# Designing a nanobody against a Cytophagales DUF2384 protein

The target is a DUF2384 domain-containing protein from Cytophagales, and the sequence used here may be just one domain of it.

Target sequence: MVLEARKGVPATTAFEVAEAFQLQANELEAIYELSTKTLRNYSQEKKPLSPASSEKTLKIIALYNLGVEVFGEAAAFLRWLDKPAHGLDGEVPLKLLETTGGIDLVTEELQRIAHGDLS

The site spans helical residues E4, K7, T13, E16, V17, E19, A20, F21, L58, I61, Y64, N65 and V68, and loop residues G8, V9, P10, K46, K47 and P48.

The binder is a 118-residue nanobody, numbered sequentially along its chain, that begins without a reliable modelled position on the target.

Starting design: QVQLVQSGGGLVQAGGSLRLSCAASVRTFPPMSMGWYRQAPGKQRELVADISILLLTKYADSGKGRFTISRDNAKNTVYLQMNRLKPEDTAVYYCHAVLGQWGEEEAWGQGTQVTVSS

Co-folded model of the target and the binder:
């Protein structure tokens, strides 16, 4: 995952993230710290995301797959993302995706939910 | 050196069904997208279906409603279920994957013949 982030992921991947997470434009821009116009320009020019944004994207993809697995369907996972989560001290998980550290916290909470359900 | 290994295909009568499989031999992260293209004799290779790592699907109009693409990220395998096959679906079907950071790293499967008899 870290090695792939250093190679840079395609900028078009950011729009795939937006579609999967049903992000508003301002939410997408907050995650990538770029305007949607800039992201679209990167995509048209076949420019990769920065190493930092690439790492964030790869983590978000892994988080999405885990979340859908934990909740059984995307809609249920997305509803959980939009509401304050007790296991995250009342933070809204979707808001935490704006930083790599926040992405890690949400991933860890999903892992705890998964293991708590099985243990 | 990613390899795409296809299976499935063959001869089927019109109205029948086939399931195509394609496994990617990657060792790190799953391909960013996988899908199928097809090429009939004398025609250009055309998209049939594509599925992203986030499971977002795209279908060509010709197979929409009859074909279903899915993928198993744990196995790096993509599947195409083709129902209600028509003679015009006859073509060589190629698995496709986008692997690299620029979209410049892509791989194609060896191709499998699908023949639909009337």
């Amino acid at each position: 995952m870290v090695l792939e982030a250093r190679k840079g992921v395609p900028a078009t991947t950011a729009f795939e993230v937006a579609e999967a997470f049903q992000l508003q434009a301002n939410e997408l821009e907050a995650i990538y710290e770029l305007s949607t116009k800039t992201l679209r320009n990167y995509s048209q020019e076949k420019k990769p995301l920065s190493p930092a944004s690439s790492e964030k994207t790869l983590k978000i993809i892994a988080l999405y797959n885990l979340g859908v697995e934990v909740f059984g369907e995307a809609a249920a996972f997305l509803r959980w993302l939009d509401k304050p989560a007790h296991g995250l001290d009342g933070e809204v998980p979707l808001k935490l995706l704006e930083t790599t550290g926040g992405i890690d916290l949400v991933t860890e909470e999903l892992q705890r939910i998964a293991h708590g359900d099985l243990s | 050196q990613v390899q795409l290994v296809q299976s499935g295909g063959g001869l089927v009568q019109a109205g029948g069904s086939l399931r195509l499989s394609c496994a990617a031999s990657v060792r790190t992260f799953p391909p960013m997208s996988m899908g199928w293209y097809r090429q009939a004799p004398g025609k250009q290779r055309e998209l049939v279906a594509d599925i992203s790592i986030l499971l977002l699907t795209k279908y060509a109009d010709s197979g929409k409603g009859r074909f279903t693409i899915s993928r198993d990220n744990a196995k790096n395998t993509v599947y195409l279920q083709m129902n209600r096959l028509k003679p015009e679906d006859t073509a060589v079907y190629y698995c496709h994957a986008v692997l690299g950071q620029w979209g410049e790293e892509e791989a194609w499967g060896q191709g499998t013949q699908v023949t639909v008899s009337s």

Every structure and every effect on binding below comes from computer prediction, not measurement. Each variant is built from the best design so far and compared with it.

## F to W at position 29

What does a larger aromatic ring do in the binder's CDR1 loop?

Prediction: The mutation is helpful, and this variant becomes the best design so far. The nanobody now settles into a defined position, with W29 against the target's L58. The broad indole ring plausibly offers this hydrophobic residue more surface than phenylalanine can.

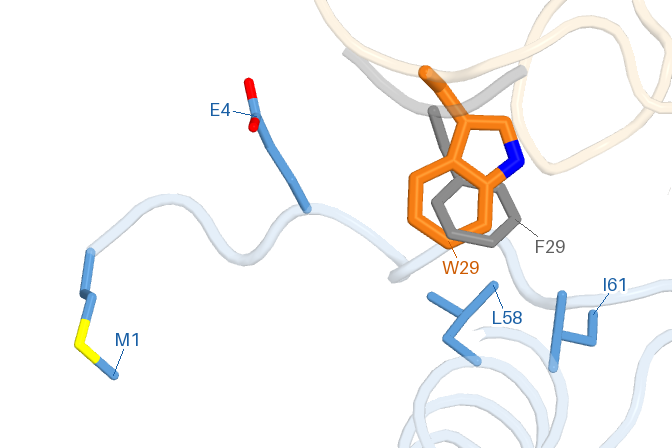
F to W at position 29 near target M1, E4, L58 and I61, with the old side chain gray, the new one orange and target residues blue. The close-ups each come from a single predicted structure, whose polar contacts are dashed; a bond that most other predictions lack is treated as absent in the text.

## S to N at position 52

How does an amide compare with a hydroxyl in CDR2?

Prediction: The mutation is harmless but no real improvement, so serine stays. Binder S52 only grazes the target's E16, whereas N52 hydrogen-bonds to it. The new bond may simply replace one that the glutamate could make with water.

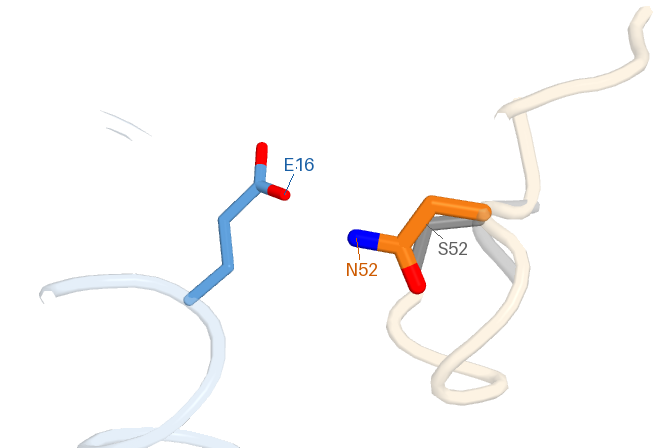
S to N at position 52, beside target E16.

## L to W at position 54 and L to Y at position 55

What happens when neighbouring CDR2 leucines both turn aromatic?

Prediction: Binding is much weaker, and both leucines stay. Binder L54 nestles among target E16, V17, A20, I61 and Y64, while L55 lies against target Y64 and V68. The variant has no dependable placement. The rings may be too bulky, though either could be responsible.

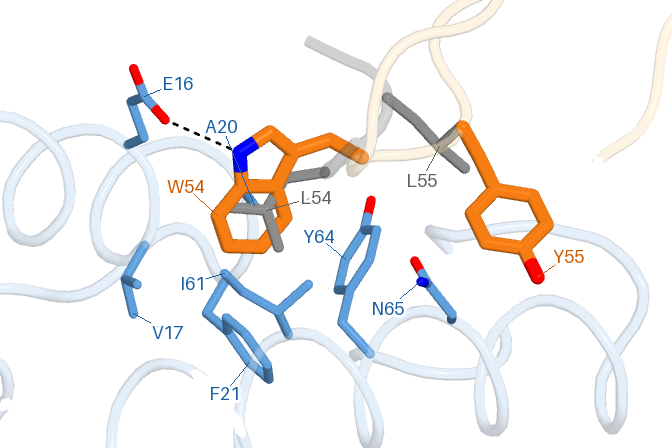
L to W at position 54 and L to Y at position 55, with target V17, A20, I61 and Y64.

## L to Y at position 54

What does tyrosine do here on its own?

Prediction: Affinity falls, so leucine is kept. The model can no longer place the nanobody with confidence. The largely hydrophobic pocket around target V17, A20 and I61 probably suits a branched leucine better than a long, flat ring with a polar tip.

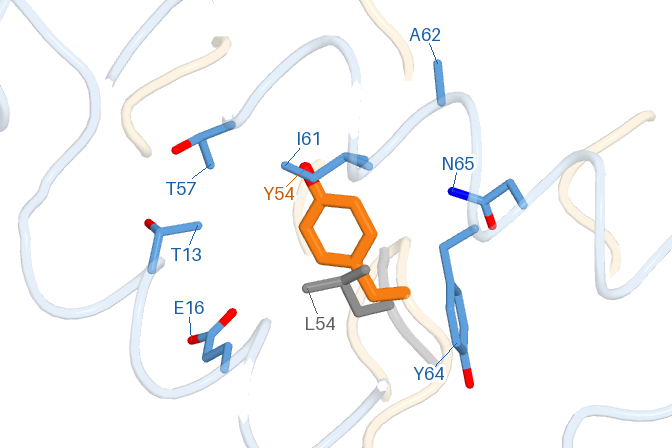
L to Y at position 54, overlaid on the earlier design's pose, with target E16, I61 and Y64.

## S to H at position 52 and L to F at position 54

How do histidine and phenylalanine fare together in CDR2?

Prediction: The pair is very harmful and is discarded. The binder's light touch on target E16 from S52 and its pocket contacts from L54 give way to an uncertain pose. Phenylalanine lacks tyrosine's hydroxyl, which hints that shape matters at 54, but the histidine clouds that inference.

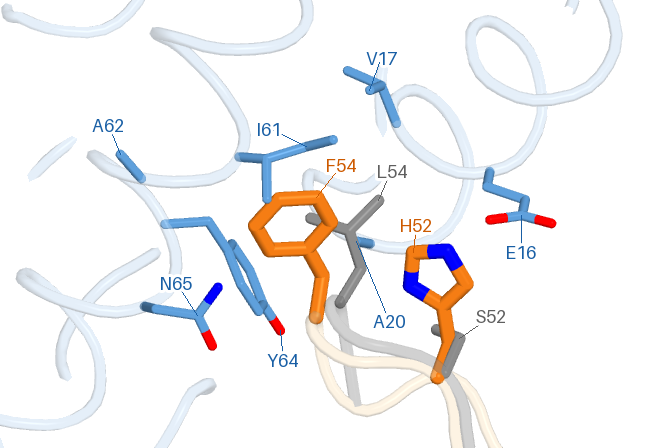
S to H at position 52 and L to F at position 54, overlaid on the earlier pose, with target E16, V17, A20 and I61.

## W to Y at position 29 and L to Y at position 54

What follows from placing tyrosine in both CDR1 and CDR2?

Prediction: Binding is weaker, and neither mutation is kept. Binder W29 had met target L58, and L54 had filled its pocket, but now no clear arrangement emerges. Tyrosine at 54 does similar damage alone, so this says little about position 29.

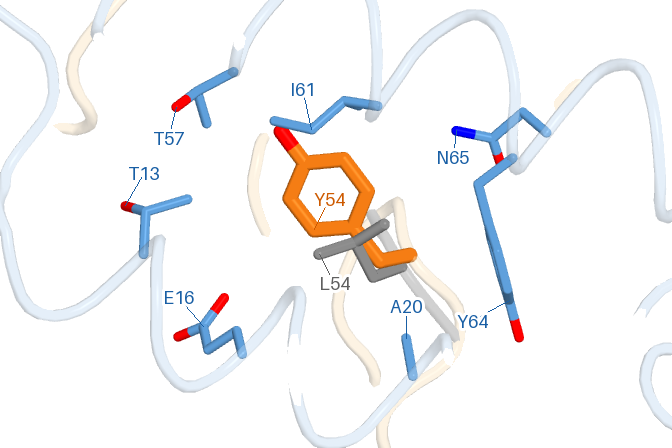
L to Y at position 54 in this double variant, overlaid on the earlier pose, with target E16, A20, I61 and Y64.

## I to S at position 53 and L to M at position 56

What if one CDR2 side chain shrinks and another becomes more flexible?

Prediction: Affinity falls sharply, and the variant is set aside. Binder I53 rests on target I61, and L56 lies across target E16, E19 and A20. With both replaced, the docking is uncertain. Serine gives up hydrophobic surface, a plausible cost that cannot be separated from methionine's effect.

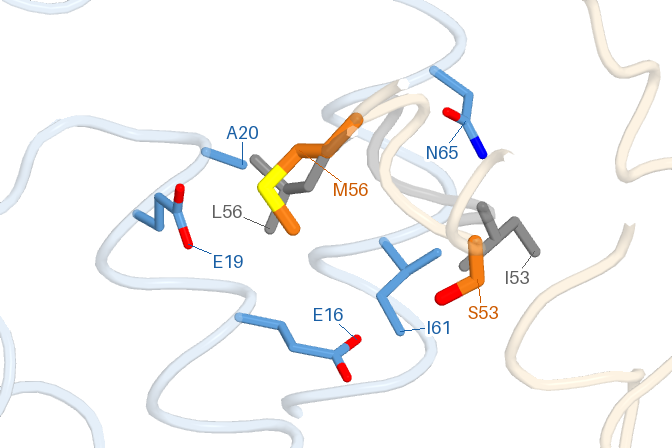
I to S at position 53 and L to M at position 56, with target E16, E19, A20 and I61.

## L to Y at position 56

How does an aromatic ring fare at this CDR2 position?

Prediction: The mutation is very harmful and is dropped. Leucine's contacts with target E16, E19 and A20 give way to an unreliable pose. There may be too little room against this helix for a rigid ring.

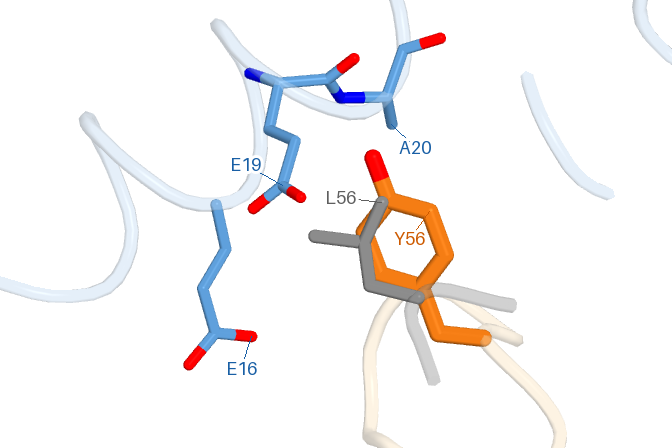
L to Y at position 56, with target E16, E19 and A20.

## S to N at position 52 and L to K at position 56

What does a positive charge in CDR2 do alongside an amide?

Prediction: Binding is weaker, so the best design so far stands. Lysine might seem a natural partner for target E16 and E19, which L56 touches, yet no settled complex appears. Asparagine at 52 is harmless alone, so suspicion falls on the long lysine or on the combination.

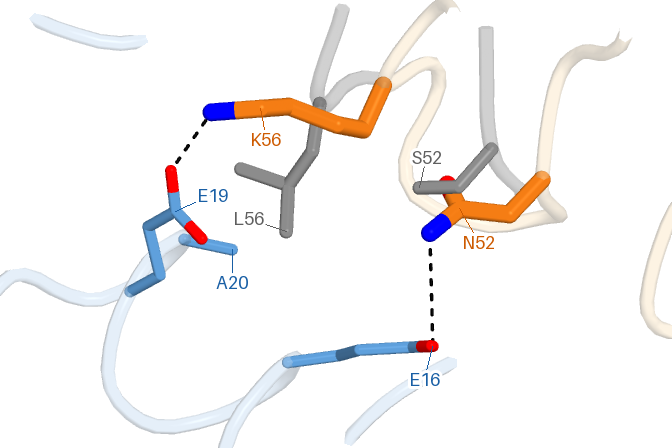
S to N at position 52 and L to K at position 56, with target E16, E19 and A20.

## L to N at position 56

What about a polar side chain of roughly leucine's size?

Prediction: Affinity rises, and N56 is carried forward. The asparagine gives up leucine's contact with target A20, stays against E19 and hydrogen-bonds to the backbone of E16. A compact hydrogen-bond donor appears to suit this acidic stretch better than a hydrocarbon does.

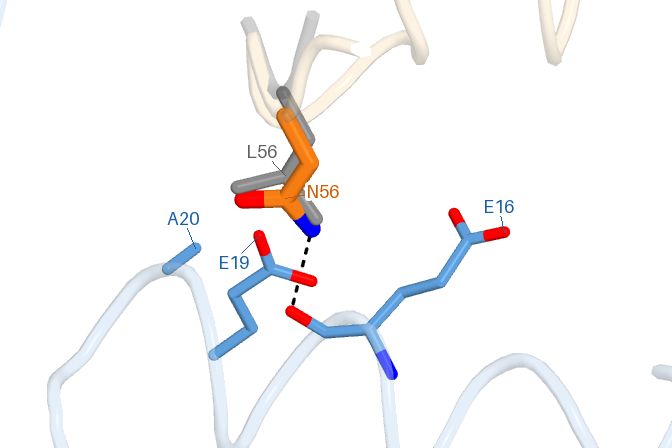
L to N at position 56, with target E16, E19 and A20.

## I to Y at position 53 and L to A at position 54

What happens when bulk moves from one CDR2 position to its neighbour?

Prediction: Binding is far weaker, and both mutations are rejected. In the best design so far, binder I53 touches target I61, and its backbone hydrogen-bonds to target N65. The variant finds no firm position. Alanine probably underfills the pocket that L54 occupies, and tyrosine may add crowding.

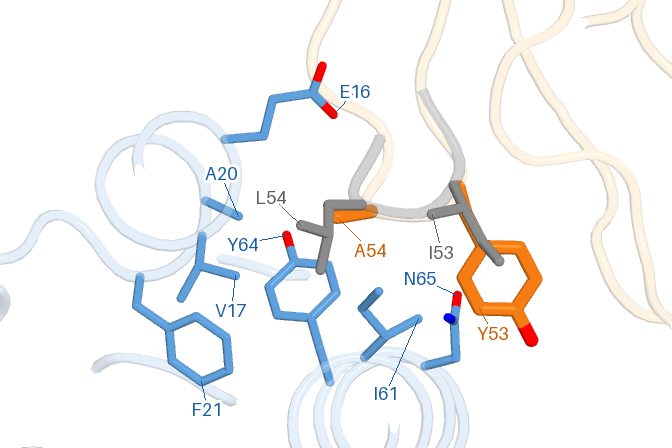
I to Y at position 53 and L to A at position 54, overlaid on the earlier pose, with target V17, A20, I61 and N65.

## I to H at position 53 and N to Y at position 56

How does CDR2 respond to polar rings at these positions?

Prediction: The pair is strongly harmful and is not kept. The pose becomes doubtful, and with it the binder's contacts from 53 to target I61 and N65 and from 56 to target E16 and E19. Tyrosine at 56 was already very costly alone, so histidine's share is unknown.

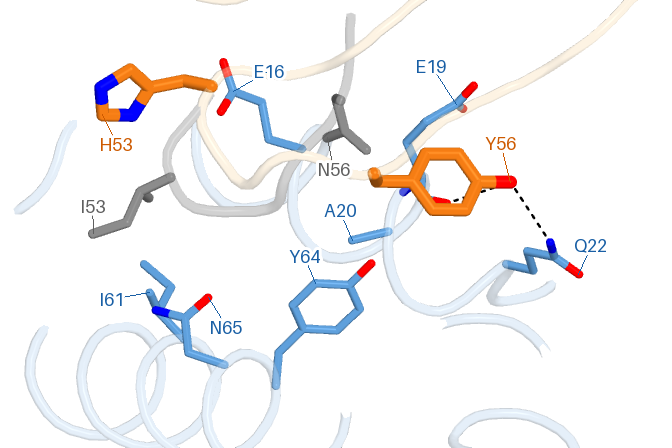
I to H at position 53 and N to Y at position 56, with target E16, E19, I61 and N65.

## S to F at position 52 and L to D at position 54

What do a ring and a negative charge do together in CDR2?

Prediction: Affinity falls steeply, so S52 and L54 remain. The model gives no trustworthy complex. Aspartate would put a charge into leucine's hydrophobic pocket, close to the like-charged target E16. Phenylalanine could also crowd E16, which serine only brushes.

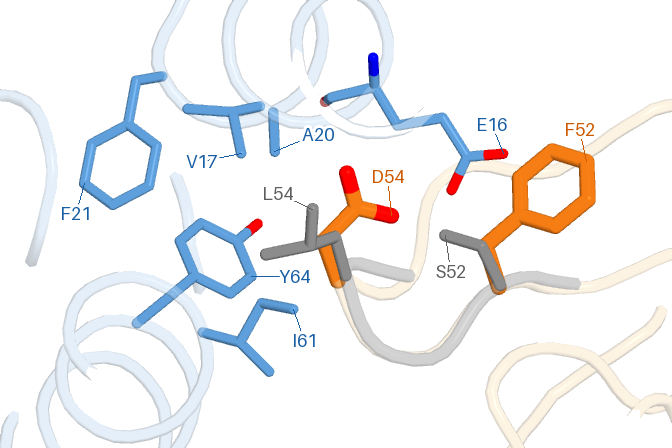
S to F at position 52 and L to D at position 54, overlaid on the earlier pose, with target E16, V17, A20 and I61.

## Q to Y at position 101 and E to D at position 105

What happens when CDR3 gains a ring and one of its acidic side chains shortens?

Prediction: Binding is stronger, and both mutations join the best design so far. Binder Q101 touches only target L58, whereas Y101 also reaches target E4 and P10. Binder W102 trades its packing against target G8, V9 and L58 for contact with P10 and a hydrogen bond to the G8 backbone. Binder W29 also picks up target M1.

Position 105 makes no lasting contact before or after. Tyrosine is therefore the likelier contributor, though it is not tested alone here.

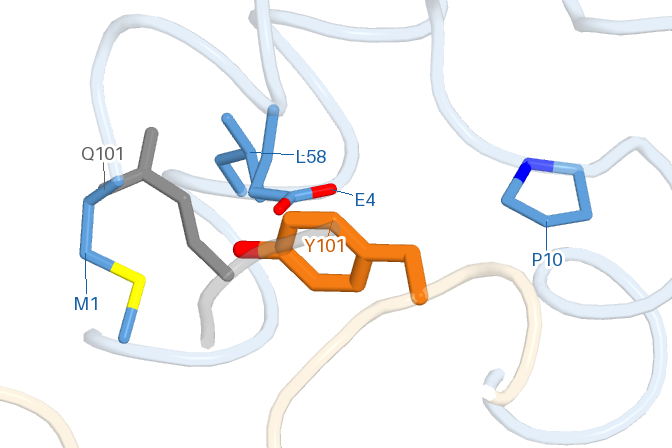
Q to Y at position 101, with the old binder overlaid on the new pose, near target E4, P10 and L58.

## L to F at position 55 and W to I at position 102

What if CDR2 gains an aromatic side chain while CDR3 gives one up?

Prediction: The pair is harmful and is left behind. Binder F55 keeps target Y64 but exchanges V68 for N65. Binder W102 had met target G8, P10, K46 and P48, whereas I102 reaches only K7.

The nanobody shifts, and its Y101 leaves target P10 and L58. New hydrogen bonds from binder T28 to target E4 and from binder S52 to target E16 do not make up the loss. Removing the broad indole is a plausible cause, but F55 may contribute.

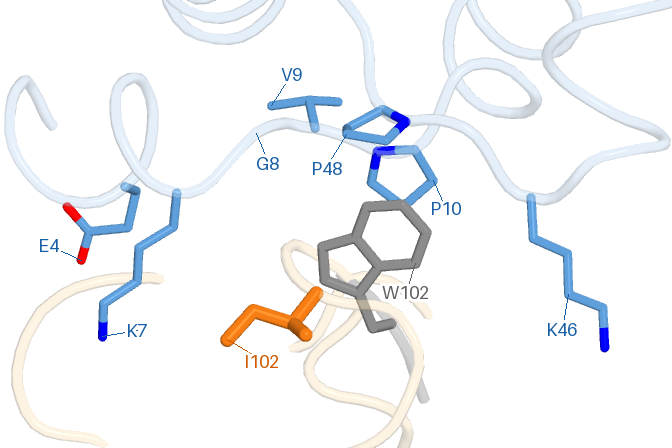
W to I at position 102, with target K7, G8, P10, K46 and P48.

## N to L at position 56 and Y to Q at position 101

What happens when these positions return to their starting residues?

Prediction: Binding is much weaker, so N56 and Y101 stay. Binder L56 regains target A20 but cannot make asparagine's hydrogen bond to the E16 backbone, and Q101 retains only target L58. Binder W102 returns to lying against target G8 and V9, losing P10 and its hydrogen bond, while W29 loses target M1. D105 is still present, so it evidently cannot sustain the earlier gains alone.

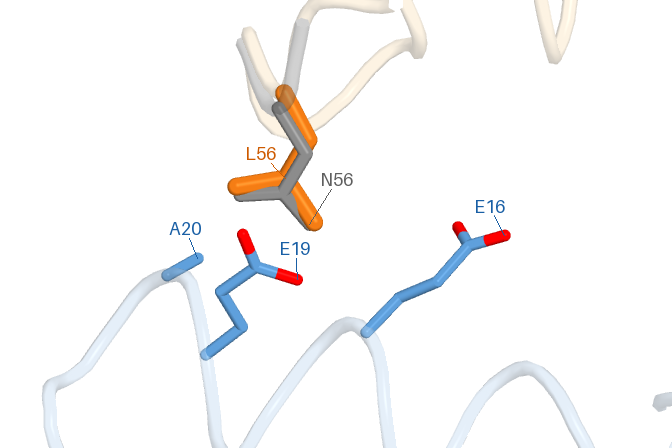
N to L at position 56, with target E16, E19 and A20.

## Y to G at position 101

What does removing this CDR3 side chain do?

Prediction: Affinity falls sharply, and tyrosine is retained. Where Y101 spans target E4, P10 and L58, glycine scarcely reaches P10. This single mutation suggests that the ring's packing matters, although glycine may also loosen the loop.

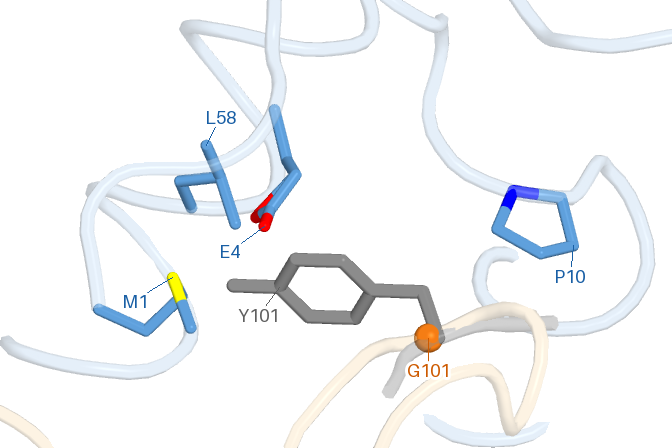
Y to G at position 101, with target E4, P10 and L58.

## W to R at position 29 and M to Y at position 32

What if CDR1 swaps one ring for a charge and gains a ring further along?

Prediction: The pair is helpful, and both mutations are kept. Binder W29 had been touching target M1 and I61, while R29 only skims target E4. Binder Y32 brushes target T13 and E16, where M32 had no consistent contact.

Elsewhere, binder S52 and N56 gain hydrogen bonds to target E16, and Y101 reaches target T13. The mutated residues' own contacts are too faint to explain the gain. The benefit may be indirect, and neither mutation can be credited alone.

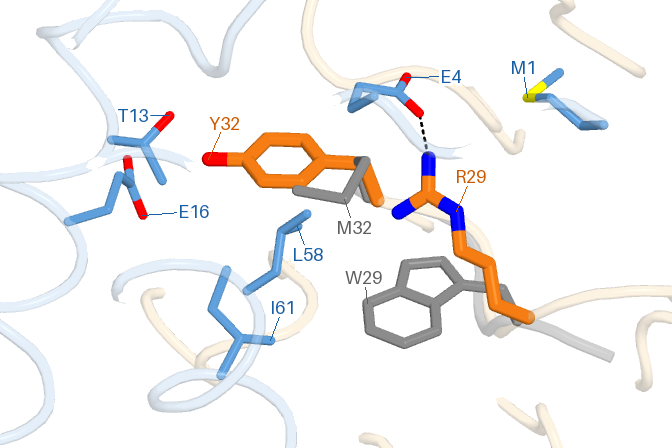
W to R at position 29 and M to Y at position 32, with target M1, E4, T13, E16 and I61.

## The resulting nanobody

The best design overall differs from the start by R29, Y32, N56, Y101 and D105. Its predicted binding is far stronger, and its interface is modelled with confidence.

Final design: QVQLVQSGGGLVQAGGSLRLSCAASVRTRPPYSMGWYRQAPGKQRELVADISILLNTKYADSGKGRFTISRDNAKNTVYLQMNRLKPEDTAVYYCHAVLGYWGEDEAWGQGTQVTVSS

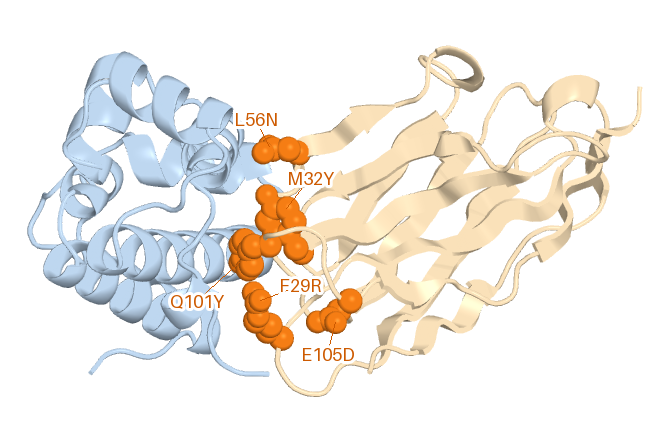
The whole final complex, with the target pale blue, the binder pale orange and the side chains that differ from the start as orange spheres.

## What this target wants from a binder

In CDR2, the predictions favor aliphatic side chains against the target's helices. Binder L54 sits among target E16, V17, A20, I61 and Y64, and every variant replacing it fares worse. Binder I53 covers target I61, and L55 covers target Y64 and V68, although neither is mutated alone. Beside them, compact polar residues are favored: binder S52 and N56 both hydrogen-bond to target E16.

In CDR3, the predictions favor large aromatics. Binder Y101 ends up across target P10, T13, L58 and I61. Binder W102 contacts target K7, V9, P10, K46 and P48 and hydrogen-bonds to the G8 backbone.

Two untested positions also contribute contacts. The binder's framework residue N73 hydrogen-bonds to target N65, and its E104 forms a salt bridge with target K7 while lying near the like-charged E4. CDR1 appears more flexible in its needs, since tryptophan helps at 29 but is dispensable once R29 and Y32 arrive together.

The predictions argue against rings at 54 or 56 and against stripping the side chain from 101. With less certainty, because these come from paired mutations, they also disfavor alanine or aspartate at 54, lysine at 56 and isoleucine at 102.